# Antibody Fv mutants against Hamiltosporidium thioredoxin

The target is thioredoxin from Hamiltosporidium, and the binder is an antibody Fv with a heavy chain (HC) and a light chain (LC).

Target sequence: MLRHIQIESKEQYFDILKKNNTIGFVKMYATWCGPCNTMSKELERYSLPIPVNLYEIDIDKVSELAVEYKIRNIPALLVVTAEGKQIDLLLGYKDVNVFESLVTKHLDK

Starting design: VH: EVQLLESGGGLVQPGGSLRLSCAASGFTIGDTANSWVRQAPGKGLEWVSTISISGDSTYDAESVKGRFTISRDNSKNTLYLQMNSLRAEDTAVYYCAKLTVYMDDGRFSYYLDPWGQGTLVTVSS VL: QSALTQPRSVSGSPGQSVTISCTGTRSVVDKAFDFSWYQQHPGKAPKVIIYDDSKRPSGVPDRFSGSKSGNTASLTISGLQAEDEADYYCSASYGLRVLFGGGTKVTVL

This is the structural model for those sequences.
């Protein structure tokens, strides 16, 4: 099951990461970004056999997080630690198979 | 043709309030981020405030935070700046501008284009 | 101190080239998405002449060029003309926040 968690602030983001205390998957997007919207629609239909949290960050709403991770290209998929340290990054449109591979790479243990 | 037209400037006493308007034509103001930038007489440009495309987020320069509020009325295609607790150092020409996003191969950037003609705010006893 | 430092003035004769530097602190340069440049004639609103470090909007002559190296952005005006006499501002965005340099007056001799 893919759980979409909308981030409303930088403080909320780090609080949720700390509370969940596990590797997080992050999607950075903007509403004006065509490829972002396409990727979001595909991920909304996608399901995983294990529960996975996808933290969704609108770079115009929470621009501080795009600055934090130095994101210059969208869409962007990040993998972060519970402390918010970036440990993987995919830039540009990725289909759900690439996202599934990213999940498997980091949660297959 | 794309235009921005500011109004509402004038003379006001310290501690007073003033509301600036910026009417957009030739584009939908709610489809863009929008900023206010000011320029004190004989001085350089100073960014004041930005409202996000959705209107849900606002960003203010530290010098005006808590005193100025940017807002937008999409039905009137108009941007506003509510200025409270005005000080002499707030005296400036106030410009509104569209914060345009450019994207090429996923890389994005922001710049201010177009700008309005400006409206003068004078804060004096 | 301004976070973006420009010379107060530069001058050149018609046909010559002038370059305006814009130097940020490391923290500004590390966080800024890109640099832009604005031209302002006396009594007029500013007009963008360079965005995304080096790109020109439609209608801006190709004698205007922008570049960035390290923590310094540069605007070069080649083939200087009388109409280029104006104030020039560098700008950096980080998220939806905008920073301006102090401005440079270009005088055509």
């Amino acid at each position: 099951m893919l759980r979409h968690i909308q981030i409303e602030s930088k403080e909320q983001y780090f609080d949720i990461l700390k509370k969940n205390n596990t590797i997080g998957f992050v999607k950075m997007y903007a509403t004006w970004c065509g490829p972002c919207n396409t990727m979001s629609k595909e991920l909304e239909r996608y399901s995983l056999p294990i529960p996975v949290n996808l933290y969704e960050i609108d770079i115009d709403k929470v621009s501080e997080l795009a600055v934090e991770y130095k994101i210059r290209n969208i869409p962007a998929l990040l993998v972060v630690t519970a402390e918010g340290k970036q440990i993987d990054l995919l830039l540009g449109y990725k289909d759900v198979n690439v996202f599934e591979s990213l999940v498997t790479k980091h949660l297959d243990k | 043709e794309v235009q921005l037209l500011e109004s509402g400037g004038g003379l006001v006493q310290p501690g007073g309030s003033l509301r600036l308007s910026c009417a957009a034509s030739g584009f939908t103001i709610g489809d863009t981020a929008n900023s206010w930038v000011r320029q004190a007489p004989g001085k350089g440009l100073e960014w004041v405030s930005t409202i996000s495309i959705s209107g849900d987020s606002t960003y203010d320069a530290e010098s005006v935070k808590g005193r100025f509020t940017i807002s937008r009325d999409n039905s009137k295609n108009t941007l506003y700046l509510q200025m409270n607790s005005l000080r002499a150092e707030d005296t400036a020409v106030y410009y509104c501008a569209k914060l345009t996003v450019y994207m090429d191969d996923g890389r994005f950037s922001y710049y201010l284009d177009p700008w309005g003609q400006g409206t003068l705010v004078t804060v004096s006893s | 101190q301004s976070a973006l430092t420009q010379p107060r003035s530069v001058s050149g004769s018609p046909g010559q080239s002038v370059t305006i530097s814009c130097t940020g602190t490391r923290s500004v340069v590390d966080k800024a998405f890109d640099f832009s440049w604005y031209q302002q004639h006396p009594g007029k609103a500013p007009k963008v002449i360079i965005y995304d470090d080096s790109k020109r909007p439609s209608g801006v002559p190709d004698r205007f060029s922008g570049s960035k190296s390290g923590n310094t952005a540069s605007l070069t005006i080649s083939g200087l003309q009388a109409e280029d006499e104006a104030d020039y501002y560098c700008s950096a965005s980080y998220g939806l926040r905008v920073l301006f340099g102090g401005g440079t007056k270009v005088t055509v001799l």

Residues are numbered sequentially along each chain. All structures and binding outcomes here are computed from predicted interfaces; none has been measured.

## HC I53V + HC G106M + HC R107Q + LC L96K

Under HC I53V + HC G106M + HC R107Q + LC L96K, the affinity of this binder is predicted to move downward, so the starting design remains the best design so far. In CDR-H2, HC Val53 keeps the contact of Ile53 with target Trp32. In CDR-H3, HC Met106 keeps the backbone hydrogen bond of Gly106 to target Ile74 and adds contact with Pro35, while HC Gln107 removes a positive charge near target Arg72. LC Lys96, in CDR-L3, gains a salt bridge with target Asp60. However, HC Tyr110 loses its hydrogen bond to Asp60, which may outweigh the gains. No single replacement can be blamed.

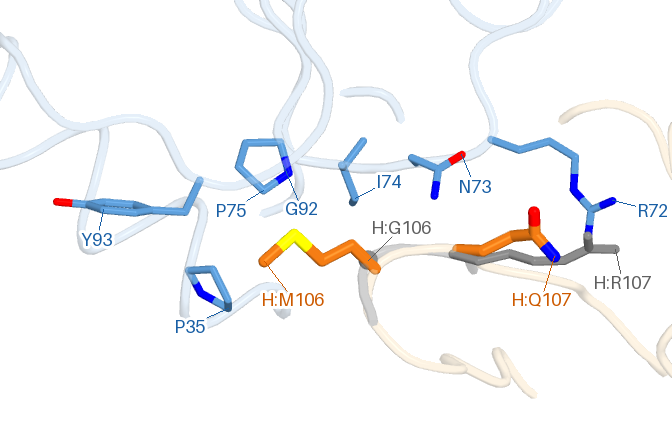
Close-up of HC G106M and HC R107Q, old side chains gray and new ones orange, with target residues including Pro35, Arg72 and Ile74 in blue. In every panel, a dashed line is a polar contact in that particular model; the text goes by what most predictions agree on, which may be fewer bonds.

## HC S52R + HC V101F + HC Y110N + LC R97P

For the HC S52R + HC V101F + HC Y110N + LC R97P variant, we'd expect binding to be far weaker than the running best's, and the starting design stays in place. There, HC Ser52 only grazes target Asp60, HC Val101 rests against Trp32, HC Tyr110 hydrogen-bonds to Asp60, and LC Arg97 forms a salt bridge with Glu64. The mutant has no reliable predicted placement on the target, so its new contacts cannot be described. One likely contributor is LC Pro97, which cannot supply the positive charge that pairs with Glu64.

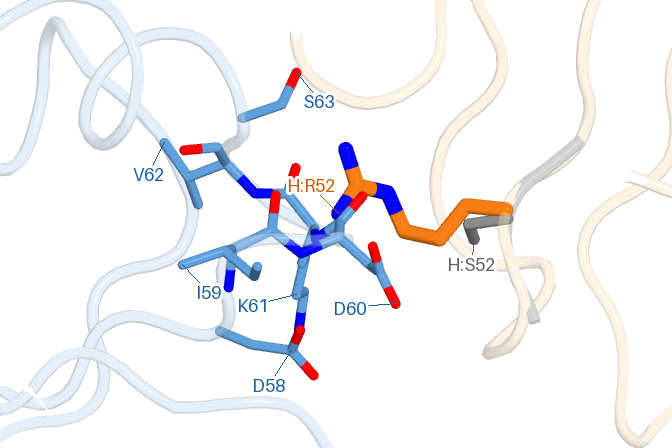
Close-up of HC S52R laid onto the earlier design's pose, with target residues including Asp60, Lys61 and Ser63.

## HC S57H + HC V101T + LC D34G

If this binder is edited by HC S57H + HC V101T + LC D34G, it is predicted to bind the target about as strongly; the best design so far is unchanged. HC Ser57, in CDR-H2, hydrogen-bonds to the backbone of target Lys61, whereas HC His57 lies against that lysine without the bond. HC Thr101 still touches target Trp32, and LC Gly34, like Asp34 before it, only skims Arg72. HC Tyr110 also gains contact with Trp32. The Ser57 hydrogen bond may therefore be dispensable, although the other replacements could hide a small cost.

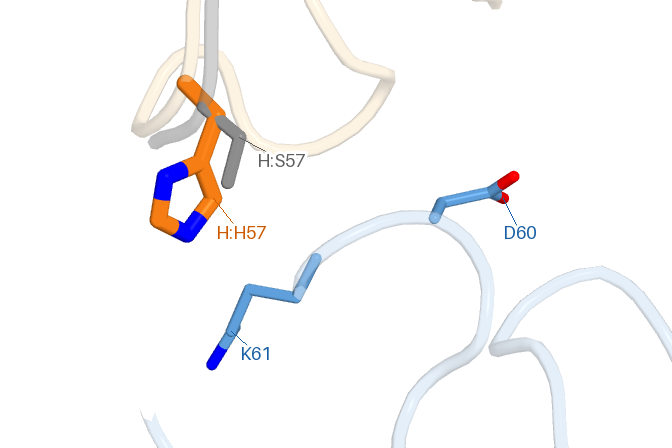
Close-up of HC S57H, with target residues Asp60 and Lys61.

## HC F108L + LC G95K + LC L96F

The thing to know about HC F108L + LC G95K + LC L96F is that it is predicted to weaken the interaction with the target, leaving the starting design as the best. HC Phe108, in CDR-H3, covers target Trp32, Ile59, Ile71, Arg72, Asn73 and Ile74. HC Leu108 retains only Trp32 and Ile74, plus the backbone hydrogen bond with Arg72. In CDR-L3, LC Lys95 gains contact with Ser63 and a hydrogen bond to the backbone of Ile71, while LC Phe96 keeps contact with Asp60. HC Tyr110 loses its Asp60 hydrogen bond. A plausible reason is that leucine, smaller and not aromatic, covers less of this patch.

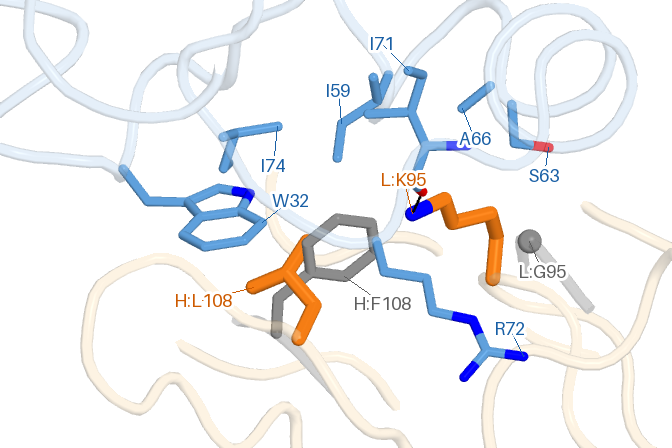
Close-up of HC F108L and LC G95K, with target residues including Trp32, Ile59, Ser63 and Ile71.

## HC Y110V + LC D34P

If HC Y110V + LC D34P is made, the binder is expected to bind the target far worse, and neither replacement is kept. In the best design so far, HC Tyr110 in CDR-H3 hydrogen-bonds to target Asp60, and LC Asp34 in CDR-L1 lightly touches Arg72. The mutant's position on the target is not predicted with confidence. Valine has no hydroxyl with which to replace the tyrosine's hydrogen bond, which may explain part of the loss; the share due to LC Pro34 is unknown.

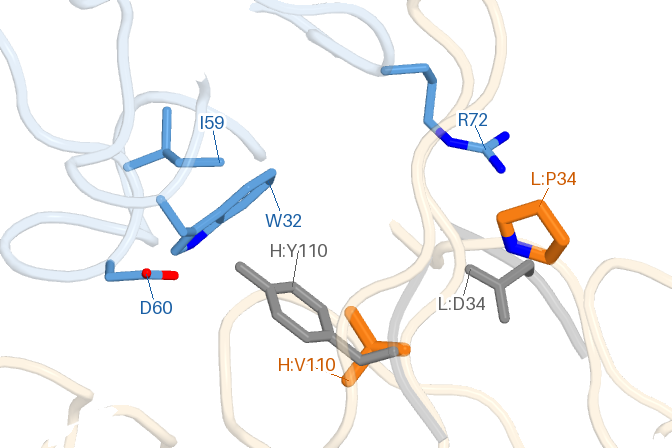
Close-up of HC Y110V and LC D34P laid onto the earlier design's pose, with target residues Trp32, Ile59, Asp60 and Arg72.

## HC G106R + LC D30K + LC D52I

Under HC G106R + LC D30K + LC D52I, the affinity of this binder is predicted to move sharply downward, and the starting design still leads. Its HC Gly106 makes a backbone hydrogen bond with target Ile74, while LC Asp30 and LC Asp52 lie at the edge of contact with Lys70 and Arg72. No trustworthy arrangement is predicted for the mutant. The charge change offers a possible reason: two acidic side chains near basic target residues are lost, and one becomes a lysine.

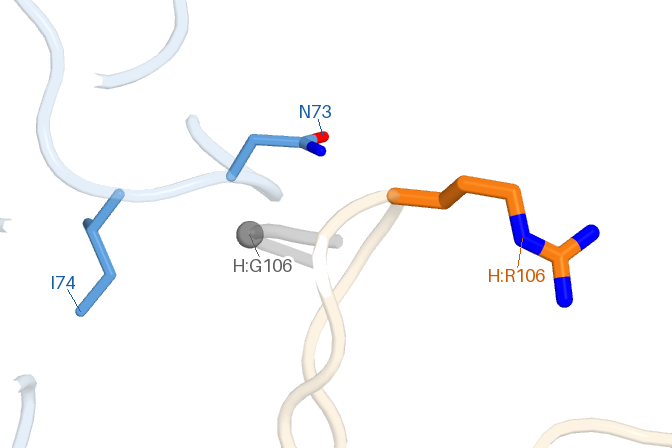
Close-up of HC G106R laid onto the earlier design's pose, with target residues Asn73 and Ile74.

## HC S52L + HC S57M + HC G106I + LC F33G

For the HC S52L + HC S57M + HC G106I + LC F33G variant, we'd expect binding to be weaker than the running best's, so the starting design is retained. HC Leu52 and HC Met57 both lie against target Lys61, and Leu52 also meets Asp60. HC Ile106 reaches Asn73, Leu91 and Gly92 while keeping the backbone hydrogen bond to Ile74. On the light chain, Phe33 contacts target Val67 and Arg72, but Gly33 only brushes Arg72. Losing that aromatic side chain probably contributes, though the four replacements are not separated.

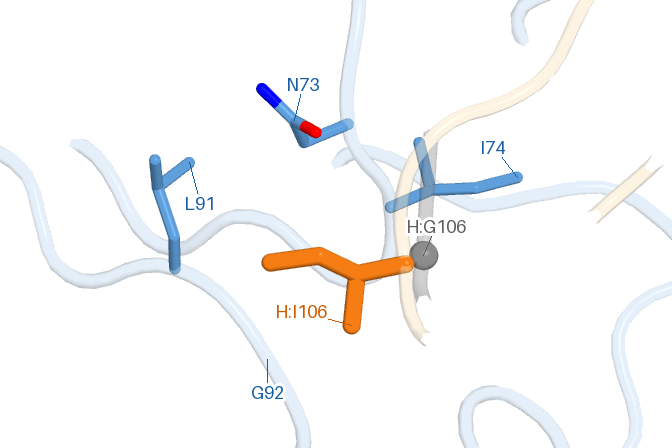
Close-up of HC G106I, with target residues Asn73, Ile74, Leu91 and Gly92.

## HC S57A + LC Y94F

If this binder is edited by HC S57A + LC Y94F, it is predicted to bind the target more strongly, and this mutant becomes the best design so far. HC Ala57 gives up the serine's hydrogen bond to the backbone of target Lys61 but still touches that residue. LC Phe94, in CDR-L3, only grazes Ser63 and Val67, where Tyr94 had firmer contact with Val67. Nearby, HC Tyr59 gains a hydrogen bond to the backbone of Ser63. Both replacements remove a hydroxyl, and the small alanine may leave Tyr59 free to engage Ser63.

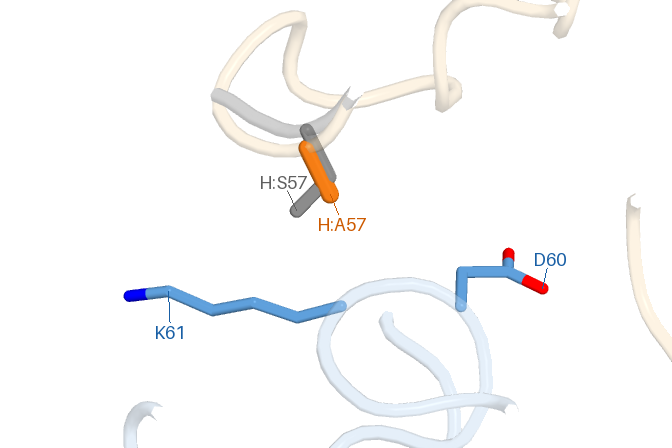
Close-up of HC S57A, with target residues Asp60 and Lys61.

## HC S52K + HC A57K

The thing to know about HC S52K + HC A57K is that it is predicted to weaken the interaction with the target; Ser52 and Ala57 stay. HC Lys52 gains hydrogen bonds to the backbone of target Asp60 and Lys61, and HC Lys57 forms a salt bridge with Glu64. Yet HC Tyr59 loses its hydrogen bonds to the backbone of Lys61 and Ser63. Two added positive charges close to target Lys61 are a plausible burden.

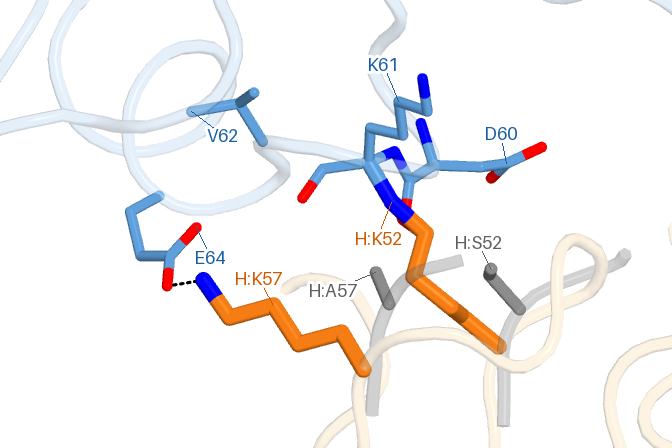
Close-up of HC S52K and HC A57K, with target residues Asp60, Lys61, Val62 and Glu64.

## HC A57Q + HC G106V

If HC A57Q + HC G106V is made, the binder is expected to bind the target far worse, and the S57A + Y94F mutant remains the best. HC Gln57 still touches target Lys61, and HC Val106 adds contact with Asn73 and Ile74 while keeping the backbone hydrogen bond to Ile74. HC Tyr59, however, loses all its contacts with Ser63. The bulkier glutamine may disturb that tyrosine, but the contacts do not fully explain so large a fall.

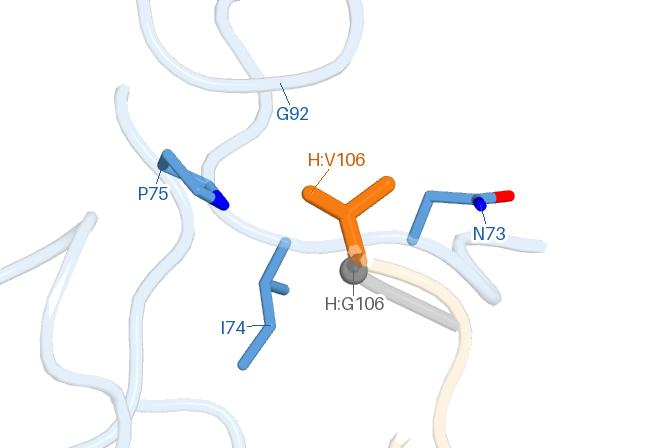
Close-up of HC G106V, with target residues Asn73, Ile74, Pro75 and Gly92.

## HC G106A + LC D30F + LC F94M

Under HC G106A + LC D30F + LC F94M, the affinity of this binder is predicted to move downward, and none of the three is carried forward. HC Ala106 keeps the backbone hydrogen bond to target Ile74 and touches Asn73. LC Phe30 lies against Lys70, and LC Met94 only skims Val67. LC Arg97 loses its salt bridge with Glu64. Replacing LC Asp30 also removes a negative charge near Lys70, which may contribute.

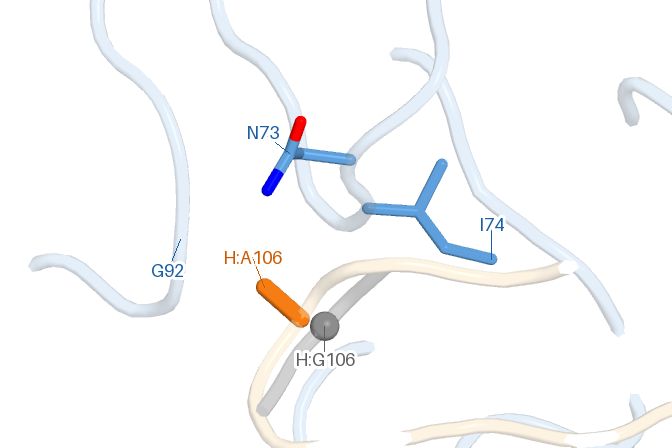
Close-up of HC G106A, with target residues Asn73, Ile74 and Gly92.

## HC F108Y + LC D52E

For the HC F108Y + LC D52E variant, we'd expect binding to be about on par with the running best's, so the best design so far does not change. HC Tyr108 covers the same target residues as Phe108 and adds a hydrogen bond to the backbone of Ile71. LC Glu52, in CDR-L2, loses the salt bridge that Asp52 makes with Arg72, and LC Arg97 loses its salt bridge with Glu64. The new hydrogen bond may offset some of these losses.

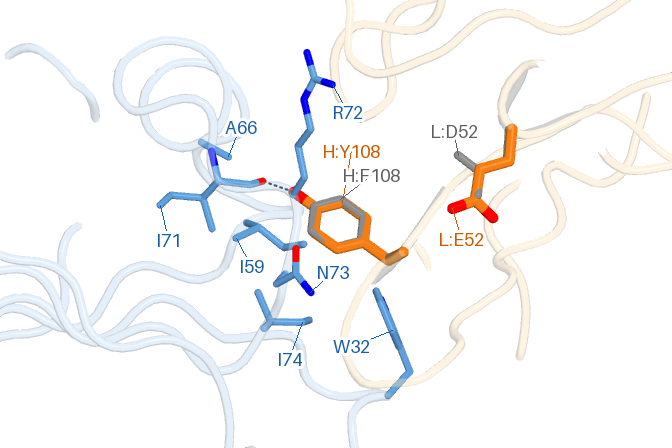
Close-up of HC F108Y and LC D52E, with target residues including Trp32, Ile71, Arg72 and Ile74.

## HC I53V + LC D52L + LC V98L

If this binder is edited by HC I53V + LC D52L + LC V98L, it is predicted to bind the target more strongly, and all three replacements join the best design so far. HC Val53 keeps the contact with target Trp32. LC Leu52 loses the salt bridge of Asp52 with Arg72, and LC position 98 has no steady target contact before or after. HC Arg107 gains contacts with Arg72 and Asn73, but LC Asp34 loses its own salt bridge with Arg72. These contacts do not clearly explain the gain.

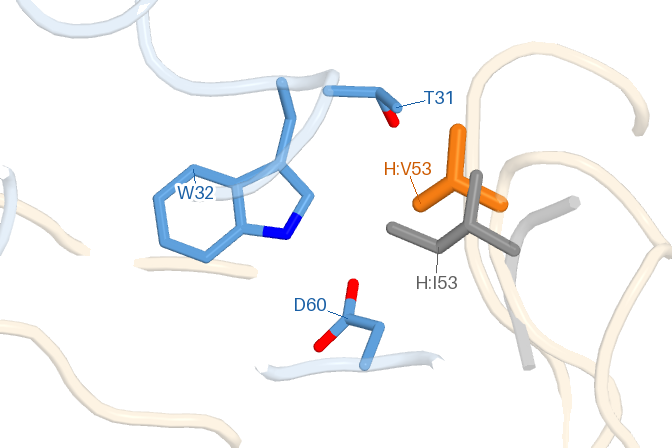
Close-up of HC I53V, with target residues Thr31, Trp32 and Asp60.

## HC Y102E + LC K31R + LC L52D + LC G95V

The thing to know about HC Y102E + LC K31R + LC L52D + LC G95V is that it is predicted to strengthen the interaction with the target, and it becomes the best design so far. HC position 102 has no steady target contact with either residue, and LC Arg31 keeps the contact of Lys31 with target Val67. LC Asp52 restores the salt bridge with Arg72, while LC Val95 rests on Ser63, which Gly95 only grazed. The opposite charges of Asp52 and Arg72 may help, but the gain belongs to the group.

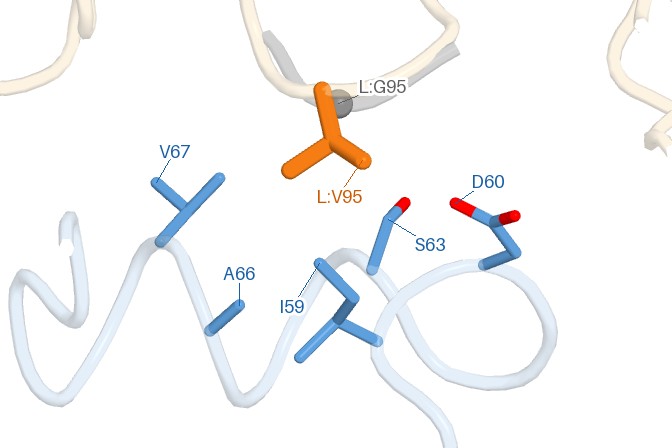
Close-up of LC G95V, with target residues including Asp60, Ser63, Ala66 and Val67.

## HC Y110F + LC F94L

If HC Y110F + LC F94L is made, the binder is expected to bind the target worse, and both residues are left as they were. HC Phe110 still lies against target Trp32 but loses the hydrogen bonds of Tyr110 to Trp32 and Asp60. LC Leu94 makes firmer contact with Val67, while LC Asp34 loses its salt bridge with Arg72. The missing tyrosine hydroxyl is a likely contributor.

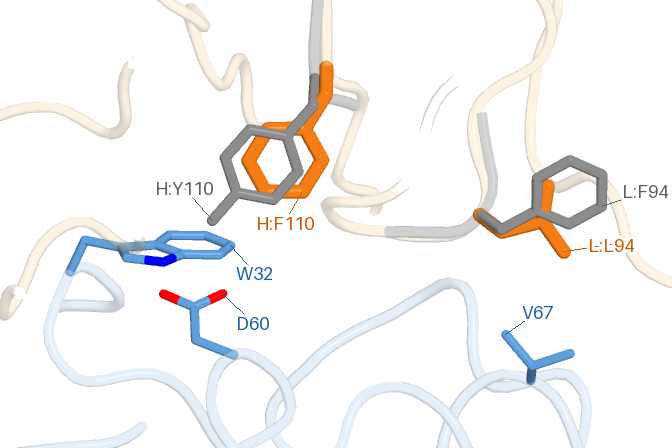
Close-up of HC Y110F and LC F94L, with target residues Trp32, Asp60 and Val67.

## The best design overall

The best design overall is the HC Y102E + LC K31R + LC L52D + LC G95V mutant, which also carries HC I53V, HC S57A, LC Y94F and LC V98L from earlier rounds. Its binding is predicted to be far stronger than the starting design's.

Final design: VH: EVQLLESGGGLVQPGGSLRLSCAASGFTIGDTANSWVRQAPGKGLEWVSTISVSGDATYDAESVKGRFTISRDNSKNTLYLQMNSLRAEDTAVYYCAKLTVEMDDGRFSYYLDPWGQGTLVTVSS VL: QSALTQPRSVSGSPGQSVTISCTGTRSVVDRAFDFSWYQQHPGKAPKVIIYDDSKRPSGVPDRFSGSKSGNTASLTISGLQAEDEADYYCSASFVLRLLFGGGTKVTVL

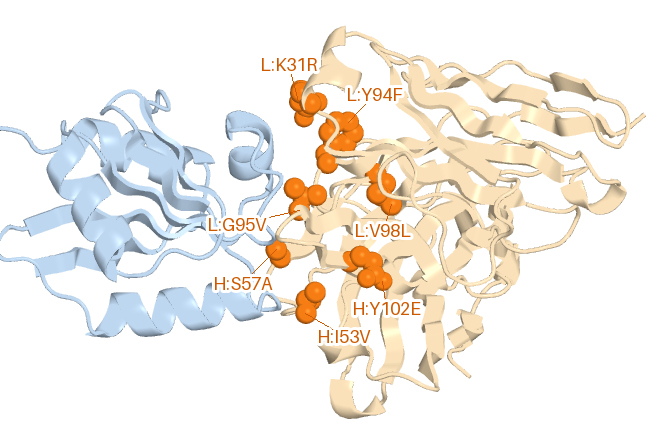
The whole final complex, target pale blue and binder pale orange, with the side chains that differ from the start as orange spheres.

## What this target wants from a binder

The predictions favor a broad aromatic side chain at HC 108, over target Trp32, Ile59, Arg72 and Ile74. Phenylalanine and tyrosine both serve, while leucine appears only in a weaker mutant. They also favor tyrosine at HC 110, where it can touch Trp32 and hydrogen-bond to Asp60; asparagine, valine and phenylalanine all occur in weaker mutants.

At HC 57, small alanine looks best beside Lys61, with HC Tyr59 bonding to Asp60, Lys61 and Ser63. Lysine, glutamine and methionine at 57 all coincide with losses. HC Gly106 is best left alone: every larger residue tried there belongs to a weaker mutant, even when the backbone hydrogen bond to Ile74 survives.

On the light chain, the predictions favor Phe33 against Val67 and Arg72, Arg97 opposite Glu64, and acidic residues near Lys70 and Arg72. The case for Asp52 is less certain, since leucine there also formed part of an improved mutant. Valine at LC 95 suits Ser63, but its effect was never isolated.

What to avoid is extra positive charge near Lys61, Lys70 and Arg72, and the loss of aromatic side chains or of the Tyr110 hydroxyl. Because every mutant combined several replacements, these remain predicted tendencies rather than proven effects of single residues.